A nanobody against a bacterial ChrR-like cupin protein

The target is a bacterial protein containing a ChrR-like cupin domain. Its site combines β-strands and neighboring loops, with aliphatic and aromatic side chains set among histidines and acidic groups.

Target sequence: MDWIPSPLEGVARKPLARENQESGHATSIVVYQPGSHFSAHSHPMGEEILVLQGTFSDENGDYPAGTYIRNPPGSSHSPFSTDGCTIFVKLNQFDIQDTQQVRVDTKSNLWHQGIGGLEVMSLHDFEGQHTALVKWPAGEVFQPHSHFGGEEILVLSGQFEDEHGTYPANTWIRSPHLSEHYPFVKQETVILVKLGHLLV

Starting nanobody (VHH) sequence: EVQLVESGGGVVQPGGSLRLSCAASGFTFSNRDMSWVRQAPGKGPEWVSSISKSGSATLYADSVKGRFTISRDNSKNTLYLQMNSLRPEDTALYYCAKEFSPLLFLSSYSSQGTLVTVSS

Modelled complex:
Amino acid sequence: MDWIPSPLEGVARKPLARENQESGHATSIVVYQPGSHFSAHSHPMGEEILVLQGTFSDENGDYPAGTYIRNPPGSSHSPFSTDGCTIFVKLNQFDIQDTQQVRVDTKSNLWHQGIGGLEVMSLHDFEGQHTALVKWPAGEVFQPHSHFGGEEILVLSGQFEDEHGTYPANTWIRSPHLSEHYPFVKQETVILVKLGHLLV
Amino acid sequence: EVQLVESGGGVVQPGGSLRLSCAASGFTFSNRDMSWVRQAPGKGPEWVSSISKSGSATLYADSVKGRFTISRDNSKNTLYLQMNSLRPEDTALYYCAKEFSPLLFLSSYSSQGTLVTVSS
């Protein structure tokens, strides 16, 4: 996907997924140049953000790289970035009943034991919709598995692999309902995972 | 608060059978996919089986296909694992888990589990 200009000066985005379905999902990587503002930004359907580089800001505070942000449906803010930043954004997939505002500094939060050698940091869970970071130690080979309800993965660092390919950092992967794969990594790899939010 | 209480473990000879149960409370059981996970002595956790929220779809690890059957009763908030043709390598502590993915299994949501020992 190519970078495209935003209507706002100093903002560019790289679309990762865009849906025309009733759900209206949008998923992208957005770059804010130093001094940029996105003050006309509307988020009536809510948004979910992971700050990848630099510092993302709004009237509620400054959010450095590694900050996970969830703004529920009906919220609004005037984002800006004094020194520039890169963010991962998901829009318009939020249940109106999920009114939680979430802020997690993933650089200081705790990791918990997962399957095999995996470590998991839960970011948000609402009625079977789950967003988390998963850390894979170098050389981890994971047992073959399938997914109910589909799965979306953003590779944050390292390199994620399976029998279908090799996925470096900033690769976005969408796996459909009940797909099976044999994932593994050769070096320490961290991924962002979201599941339970896709229709079956 | 979420509670998962496993039962039905025990000592059995190779070739034997056991049925595990998991009583769930503190969440809407019928809205969640459920899984069985096991941990053998000295090994990390291993995914065993999963069942969809309605019970219409089931998944099994290769090591247990054809021998284990996962099921659920949403009216009783209970998850089951029927284990047949048991082998010594099935010896492990068995847990049920709220929600599946093997990627998102969180030990902090595990209960005490139920111990299955397969030995002559």

Every structure and binding outcome described here is predicted by computation, not measured. Numbering runs sequentially along each chain and follows no antibody scheme.

In the starting design, the binder's third complementarity-determining region (CDR3) lays a hydrophobic stretch, Pro102 to Leu106, against target residues including Ile115, His130, Trp136 and Phe142. CDR1 and CDR2 gather around the target's Phe148, and binder Arg32 forms a salt bridge with target Asp125. Each round alters the baseline, the best design so far, and its changes are kept only if the variant ranks higher.

Round 1 puts leucine in place of Pro102 and arginine in place of Leu104, both in CDR3. Predicted affinity is lower. In the baseline, the proline rests on the target's Phe142 and His145, and the leucine on His130 and Leu195. The variant has no reliable pose. Burying a charge or loosening the loop could each be responsible.

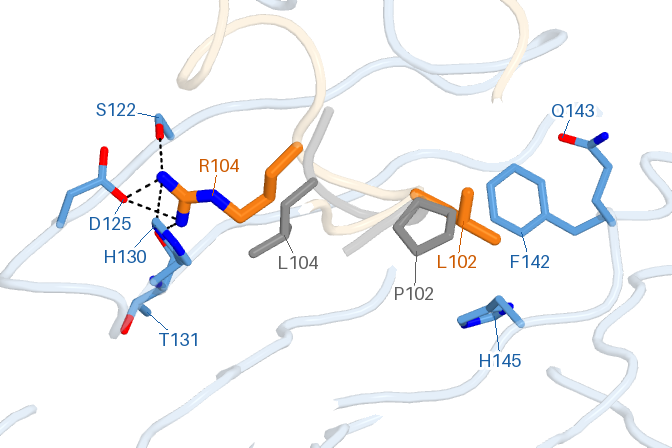
Leucine in place of Pro102 and arginine in place of Leu104, with old side chains gray, new ones orange and target residues, including His130, Phe142 and His145, blue. Dashes in these pictures mark polar contacts in a single prediction; some don't hold up in repeat predictions, and the text doesn't count them.

Round 2 tries tryptophan in place of Ala57 and serine in place of Lys98, and predicted affinity is lower. Ala57, in CDR2, lies against target Phe148, while Lys98, at the base of CDR3, only grazes target Asp125. The new contacts are uncertain, though an indole may be too large for a space occupied by a methyl group.

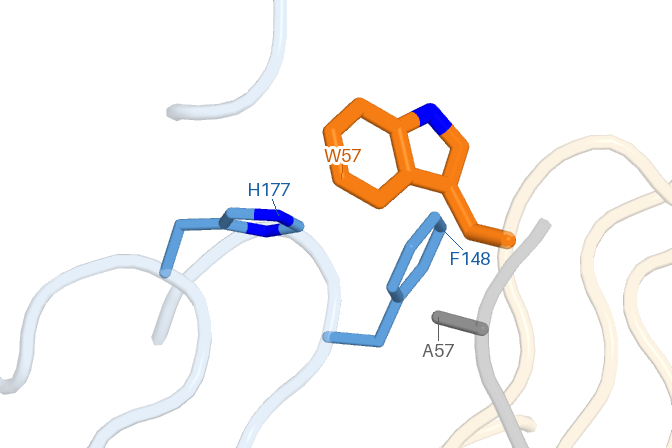
Tryptophan in place of Ala57, with target Phe148 and His177.

With tyrosine in place of Asp33 and methionine in place of Leu106, round 3 gives lower predicted affinity. The CDR1 aspartate meets target Phe148, and the leucine covers the target's strand residues Val120 and Ser122. The variant cannot be placed with confidence, so contacts do not explain the loss.

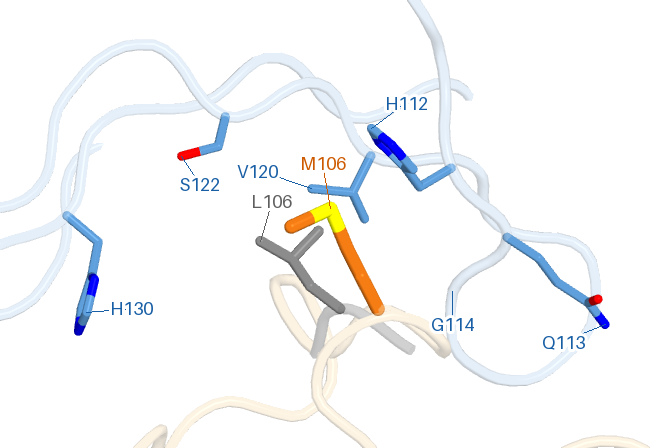
Methionine in place of Leu106, with target His112, Val120 and Ser122.

Round 4 introduces lysine in place of both Arg32 and Leu104. This variant also has lower predicted affinity. The arginine pairs with target Asp125 and lies along Glu127 and Gly128; the leucine touches target His130 and Leu195. No dependable pose emerges. Lysine preserves the charge at 32 with different hydrogen-bonding geometry, and at 104 it brings a charge to a largely nonpolar surface.

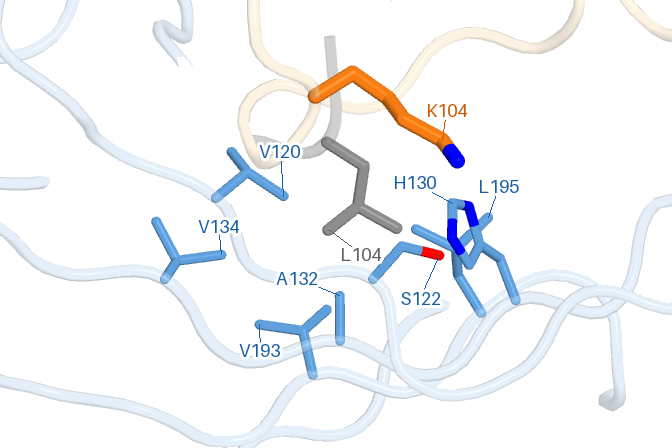
Lysine in place of Leu104, laid onto the baseline pose, with target His130, Val193 and Leu195.

Round 5 combines tryptophan in place of Ala57, methionine in place of Leu104 and tyrosine in place of Ser108. Predicted affinity is lower. The original residues meet, respectively, the target's Phe148, its His130 and Leu195, and faintly its His112. Methionine keeps position 104 nonpolar, but with two bulky additions alongside and an unresolved pose, its own effect is unknown.

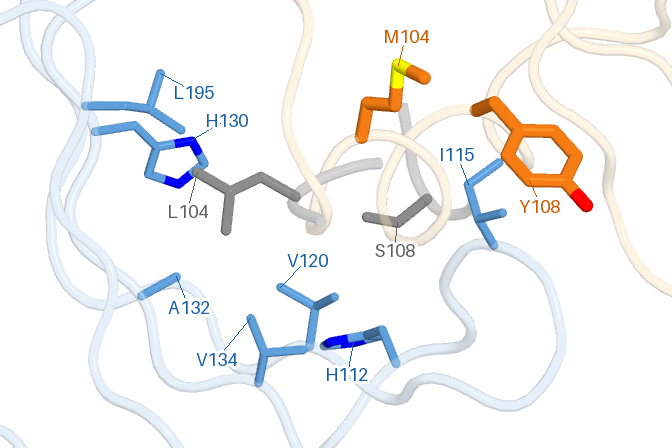
Methionine in place of Leu104 and tyrosine in place of Ser108, laid onto the baseline pose, with target His112, His130 and Leu195.

In round 6, histidine stands in place of Asp33 and aspartate in place of Ser52. Predicted affinity is higher, and both changes enter the baseline. Each position touches target Phe148 before and after. Elsewhere, binder Leu59 gains contact with target His147 and binder Ser107 with target Gln113, although binder Glu99 comes near the like charge of target Asp125. An imidazole plausibly suits a phenyl ring better than a carboxylate does, but a carboxylate also arrives at 52, and neither change can be credited alone.

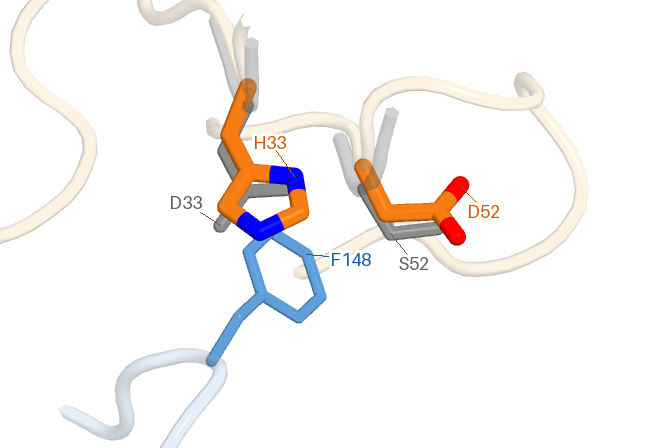
Histidine in place of Asp33 and aspartate in place of Ser52, with target Phe148.

Round 7 sets methionine in place of His33, isoleucine in place of Ala57 and proline in place of Phe100. The result is lower predicted affinity. All three original residues touch target Phe148, and Phe100 also reaches target Leu195 and Gly196. The variant's placement is uncertain; removing two aromatic rings and constraining the CDR3 backbone may disrupt this cluster.

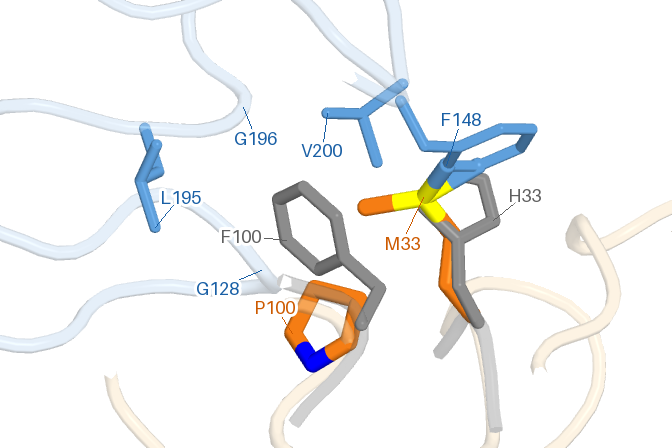
Proline in place of Phe100 and methionine in place of His33, with target Phe148, Leu195 and Gly196.

Methionine in place of Asp52, valine in place of Leu59 and alanine in place of Glu99 make up round 8. Predicted affinity is much lower. In the baseline, Asp52 meets target Phe148, Leu59 spans target Ser146, His147, Phe148 and Leu178, and Glu99 hydrogen-bonds to target His130. Alanine cannot make that side-chain bond and valine has less reach, but without a trustworthy pose these remain possible causes.

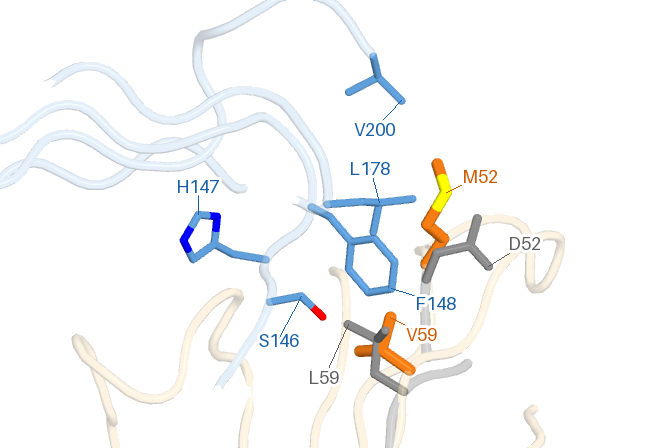
Valine in place of Leu59 and methionine in place of Asp52, with target Ser146, His147, Phe148 and Leu178.

Round 9 makes a single change, serine in place of Arg32, and predicted affinity is lower. The salt bridge to target Asp125 and the contact with Gly128 disappear, and serine finds no lasting partner. Among other adjustments, binder Val37 leaves target Ile115 and binder Asp62 approaches the like-charged target Glu180. The loss belongs to this one change, which suggests that arginine's reach and charge matter.

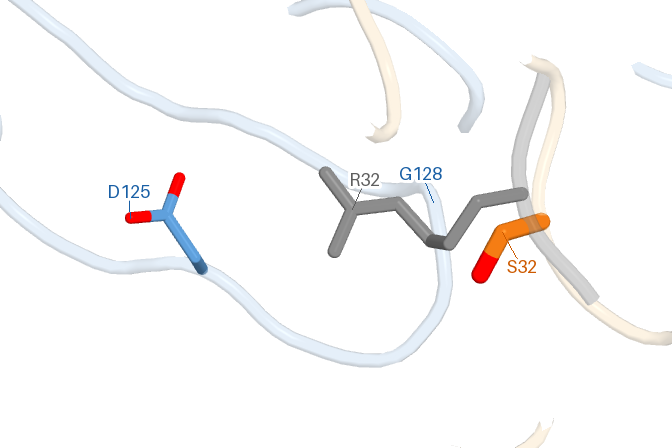
Serine in place of Arg32, with target Asp125 and Gly128.

Round 10 has serine in place of Asp52 and alanine in place of Pro102. Predicted affinity is far lower. The aspartate lies against target Phe148 and the proline against target Phe142 and His145, while their replacements cannot be located reliably. Alanine offers less surface and less backbone restraint than proline, though the reversal at 52 may contribute too.

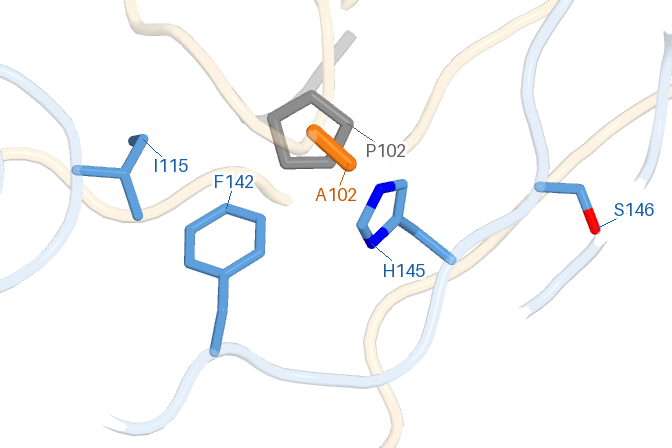
Alanine in place of Pro102, with target Phe142 and His145.

In round 11, histidine in place of Arg32, tyrosine in place of Ser50 and valine in place of Ala57 give much lower predicted affinity. No convincing pose is found. Histidine, shorter and mostly neutral, is unlikely to reproduce the salt bridge to target Asp125. Ser50 skims target Phe148 and Ala57 rests on it, so larger residues there may also crowd the ring.

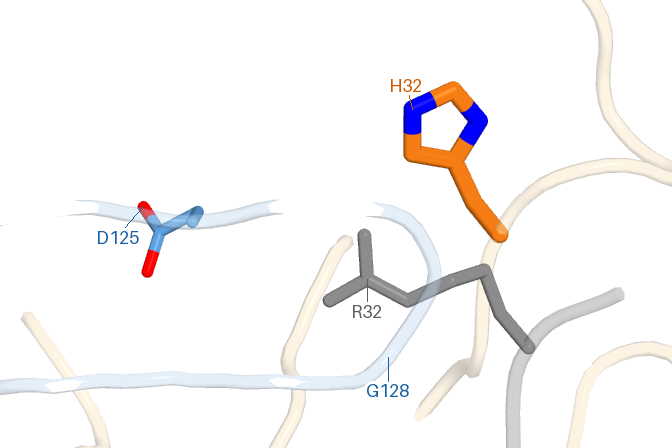
Histidine in place of Arg32, with target Asp125 and Gly128.

Round 12 puts valine in place of Ile51 and asparagine in place of Leu103. Predicted affinity is lower. Ile51 scarcely reaches target Phe148, whereas Leu103 sits against target Trp136 and Phe142. A polar amide seems a poor match for those rings, although the pose is uncertain and the change is not tested alone.

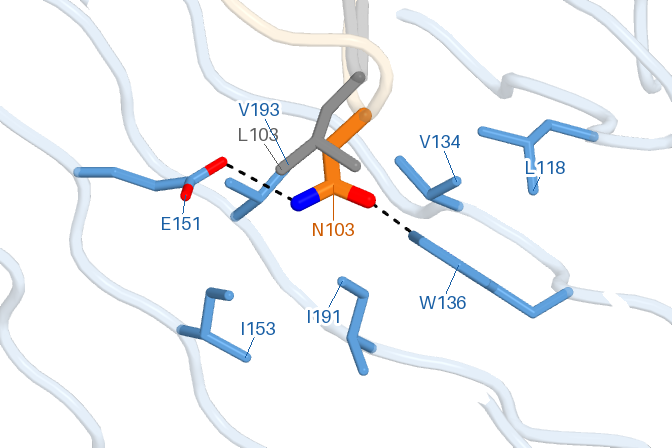
Asparagine in place of Leu103, with target Val134, Trp136 and Ile153.

Round 13 brings isoleucine in place of Leu59 and tyrosine in place of Pro102. Predicted affinity is higher, making this the new baseline. Tyrosine keeps proline's contacts with target Phe142 and His145 and extends to Val134, Trp136, Pro183, Ile191 and Val193, hydrogen-bonding to Glu151 and His181. Isoleucine retains only target Phe148. The pose shifts, and binder Trp47 loses its backbone hydrogen bond to target Gln143. A ring tipped with a hydroxyl appears to suit this mixed pocket, though the gain belongs to the pair of changes.

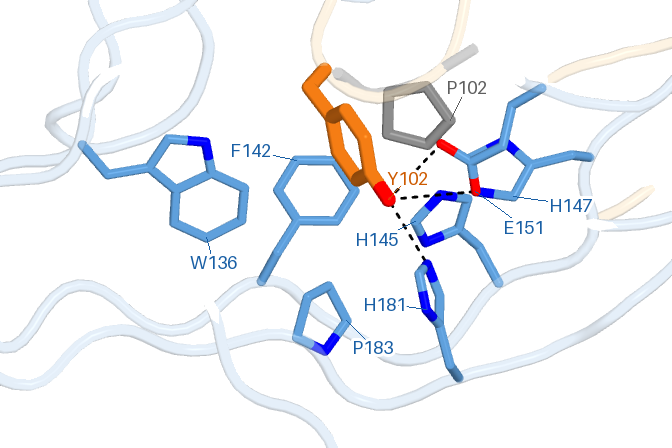
Tyrosine in place of Pro102, with target Trp136, Phe142, Glu151 and His181.

With leucine in place of Ile51 and aspartate in place of Ser107, predicted affinity in round 14 is lower. Position 51 stays at the fringe of target Phe148. The aspartate turns a glancing contact with target His112 into packing and a hydrogen bond, and binder Glu99 regains a bond to target His130. These added contacts do not account for the decline.

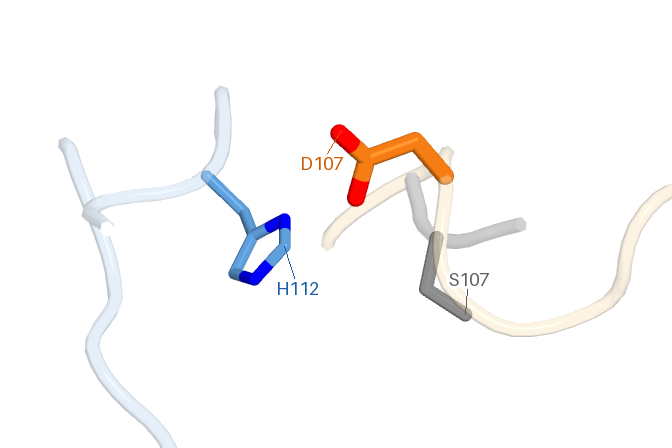
Aspartate in place of Ser107, with target His112.

Round 15 puts proline in place of Tyr102, isoleucine in place of Leu104 and aspartate in place of Leu106. Predicted affinity is higher, and all three are carried forward. The pose shifts again, with proline touching only target Phe142 and His145. Position 104 moves from target Ile115 to His130, Val193 and Leu195, and position 106 trades a backbone bond with target Gln113 for contact with His112 and Val120. Binder Trp47 recovers its bond to target Gln143, and binder Ser101 bonds to target Glu151. A better fit of the whole loop may outweigh the loss of tyrosine's broad contacts.

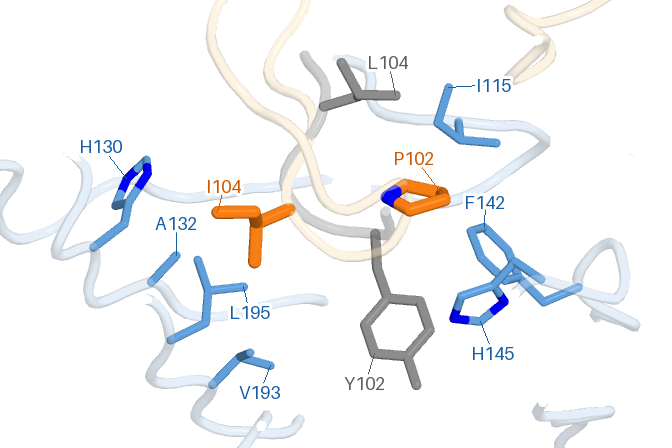
Proline in place of Tyr102 and isoleucine in place of Leu104, with target His130, Phe142, His145 and Val193.

Round 16 tests leucine in place of Phe105, glycine in place of Asp106 and threonine in place of Ser107. The variant is lower in predicted affinity. Leucine keeps target Ile115 and adds a backbone bond to it, but gives up Gly114. Glycine loses the packing on target His112 and Val120, while threonine still bonds to target Gln113. Binder Ile104 also leaves target Val193, so thinner packing along the strands is a plausible cause.

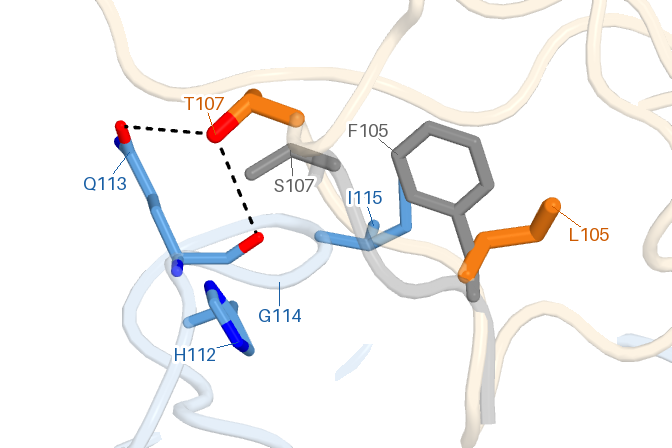
Leucine in place of Phe105 and threonine in place of Ser107, with target Gln113, Gly114 and Ile115.

Round 17 uses leucine in place of both Phe105 and Asp106, and predicted affinity is again lower. Leu105 behaves as before, and Leu106 touches target Val120 but not His112. Binder Ile104 once more loses target Val193. Since both rounds alter 105 and 106 together, they do not separate the value of the ring from that of the carboxylate.

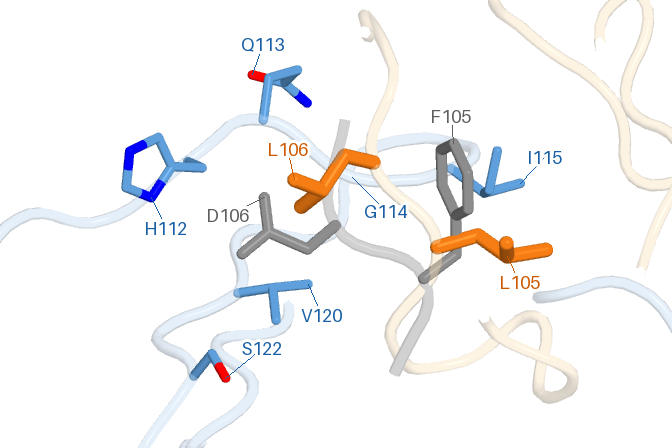
Leucine in place of both Phe105 and Asp106, with target His112, Ile115 and Val120.

Round 18 places glycine in place of Ser101. Predicted affinity is higher, and the change is kept. Serine's hydrogen bond to target Glu151 is gone, and glycine only brushes target His147 and Leu195. Its neighbors adjust: binder Phe100 settles on target Asp125 and His130, and binder Ile104 exchanges target Leu195 for Ala132. Target Asp125 loses both a salt bridge with binder Lys98 and an unfavorable approach by binder Glu99. Glycine's small size and flexibility probably let the loop seat better.

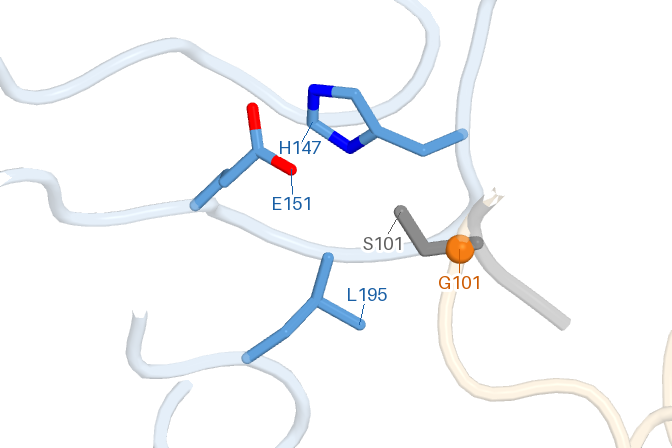
Glycine in place of Ser101, with target His147, Glu151 and Leu195.

This variant is the best overall, with a confidently modelled interface and much higher predicted affinity than the start. It differs from the start by His33, Asp52, Ile59, Gly101, Ile104 and Asp106.

Final sequence: EVQLVESGGGVVQPGGSLRLSCAASGFTFSNRHMSWVRQAPGKGPEWVSSIDKSGSATIYADSVKGRFTISRDNSKNTLYLQMNSLRPEDTALYYCAKEFGPLIFDSSYSSQGTLVTVSS

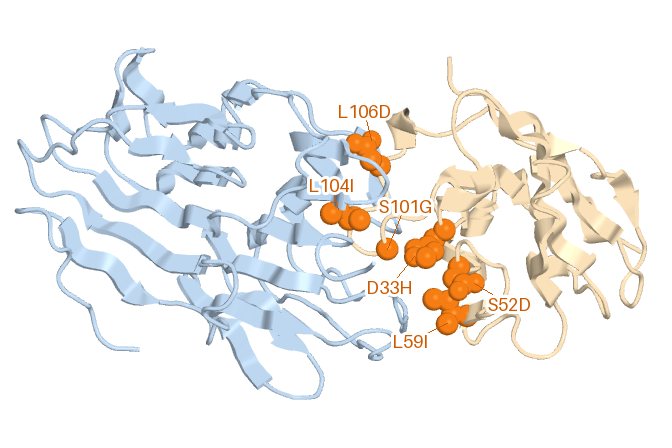
The whole final complex, with the target pale blue, the binder pale orange and side chains that differ from the start as orange spheres.

The predictions favor a binder whose CDR3 presents a nonpolar core, preceded by glycine at 101. Pro102 and Leu103 meet the target's Phe142 and His145, with Leu103 also on Trp136; Ile104 covers target His130, Ala132 and Val193; and Phe105 lies over target Gly114 and Ile115. Tyrosine is also accommodated at 102, in a shifted pose. The favored residues that follow are polar, with Asp106 bonding to target Ser122 and Ser107 to target Gln113.

Outside CDR3, the predictions favor arginine at 32 opposite target Asp125, and His33, Ser50, Asp52, a small Ala57 and Ile59 around target Phe148. The binder's framework adds Val37 and Pro45 against target Ile115, and Trp47 against target Gln143. The clearest thing to avoid is losing Arg32. On the weaker evidence of combined changes, the predictions also disfavor bulk at 57, a polar residue at 103, positive charge at 104 and replacing Phe105 and Asp106 together. An extra hydrogen bond appears to count for less than the fit of the loop as a whole.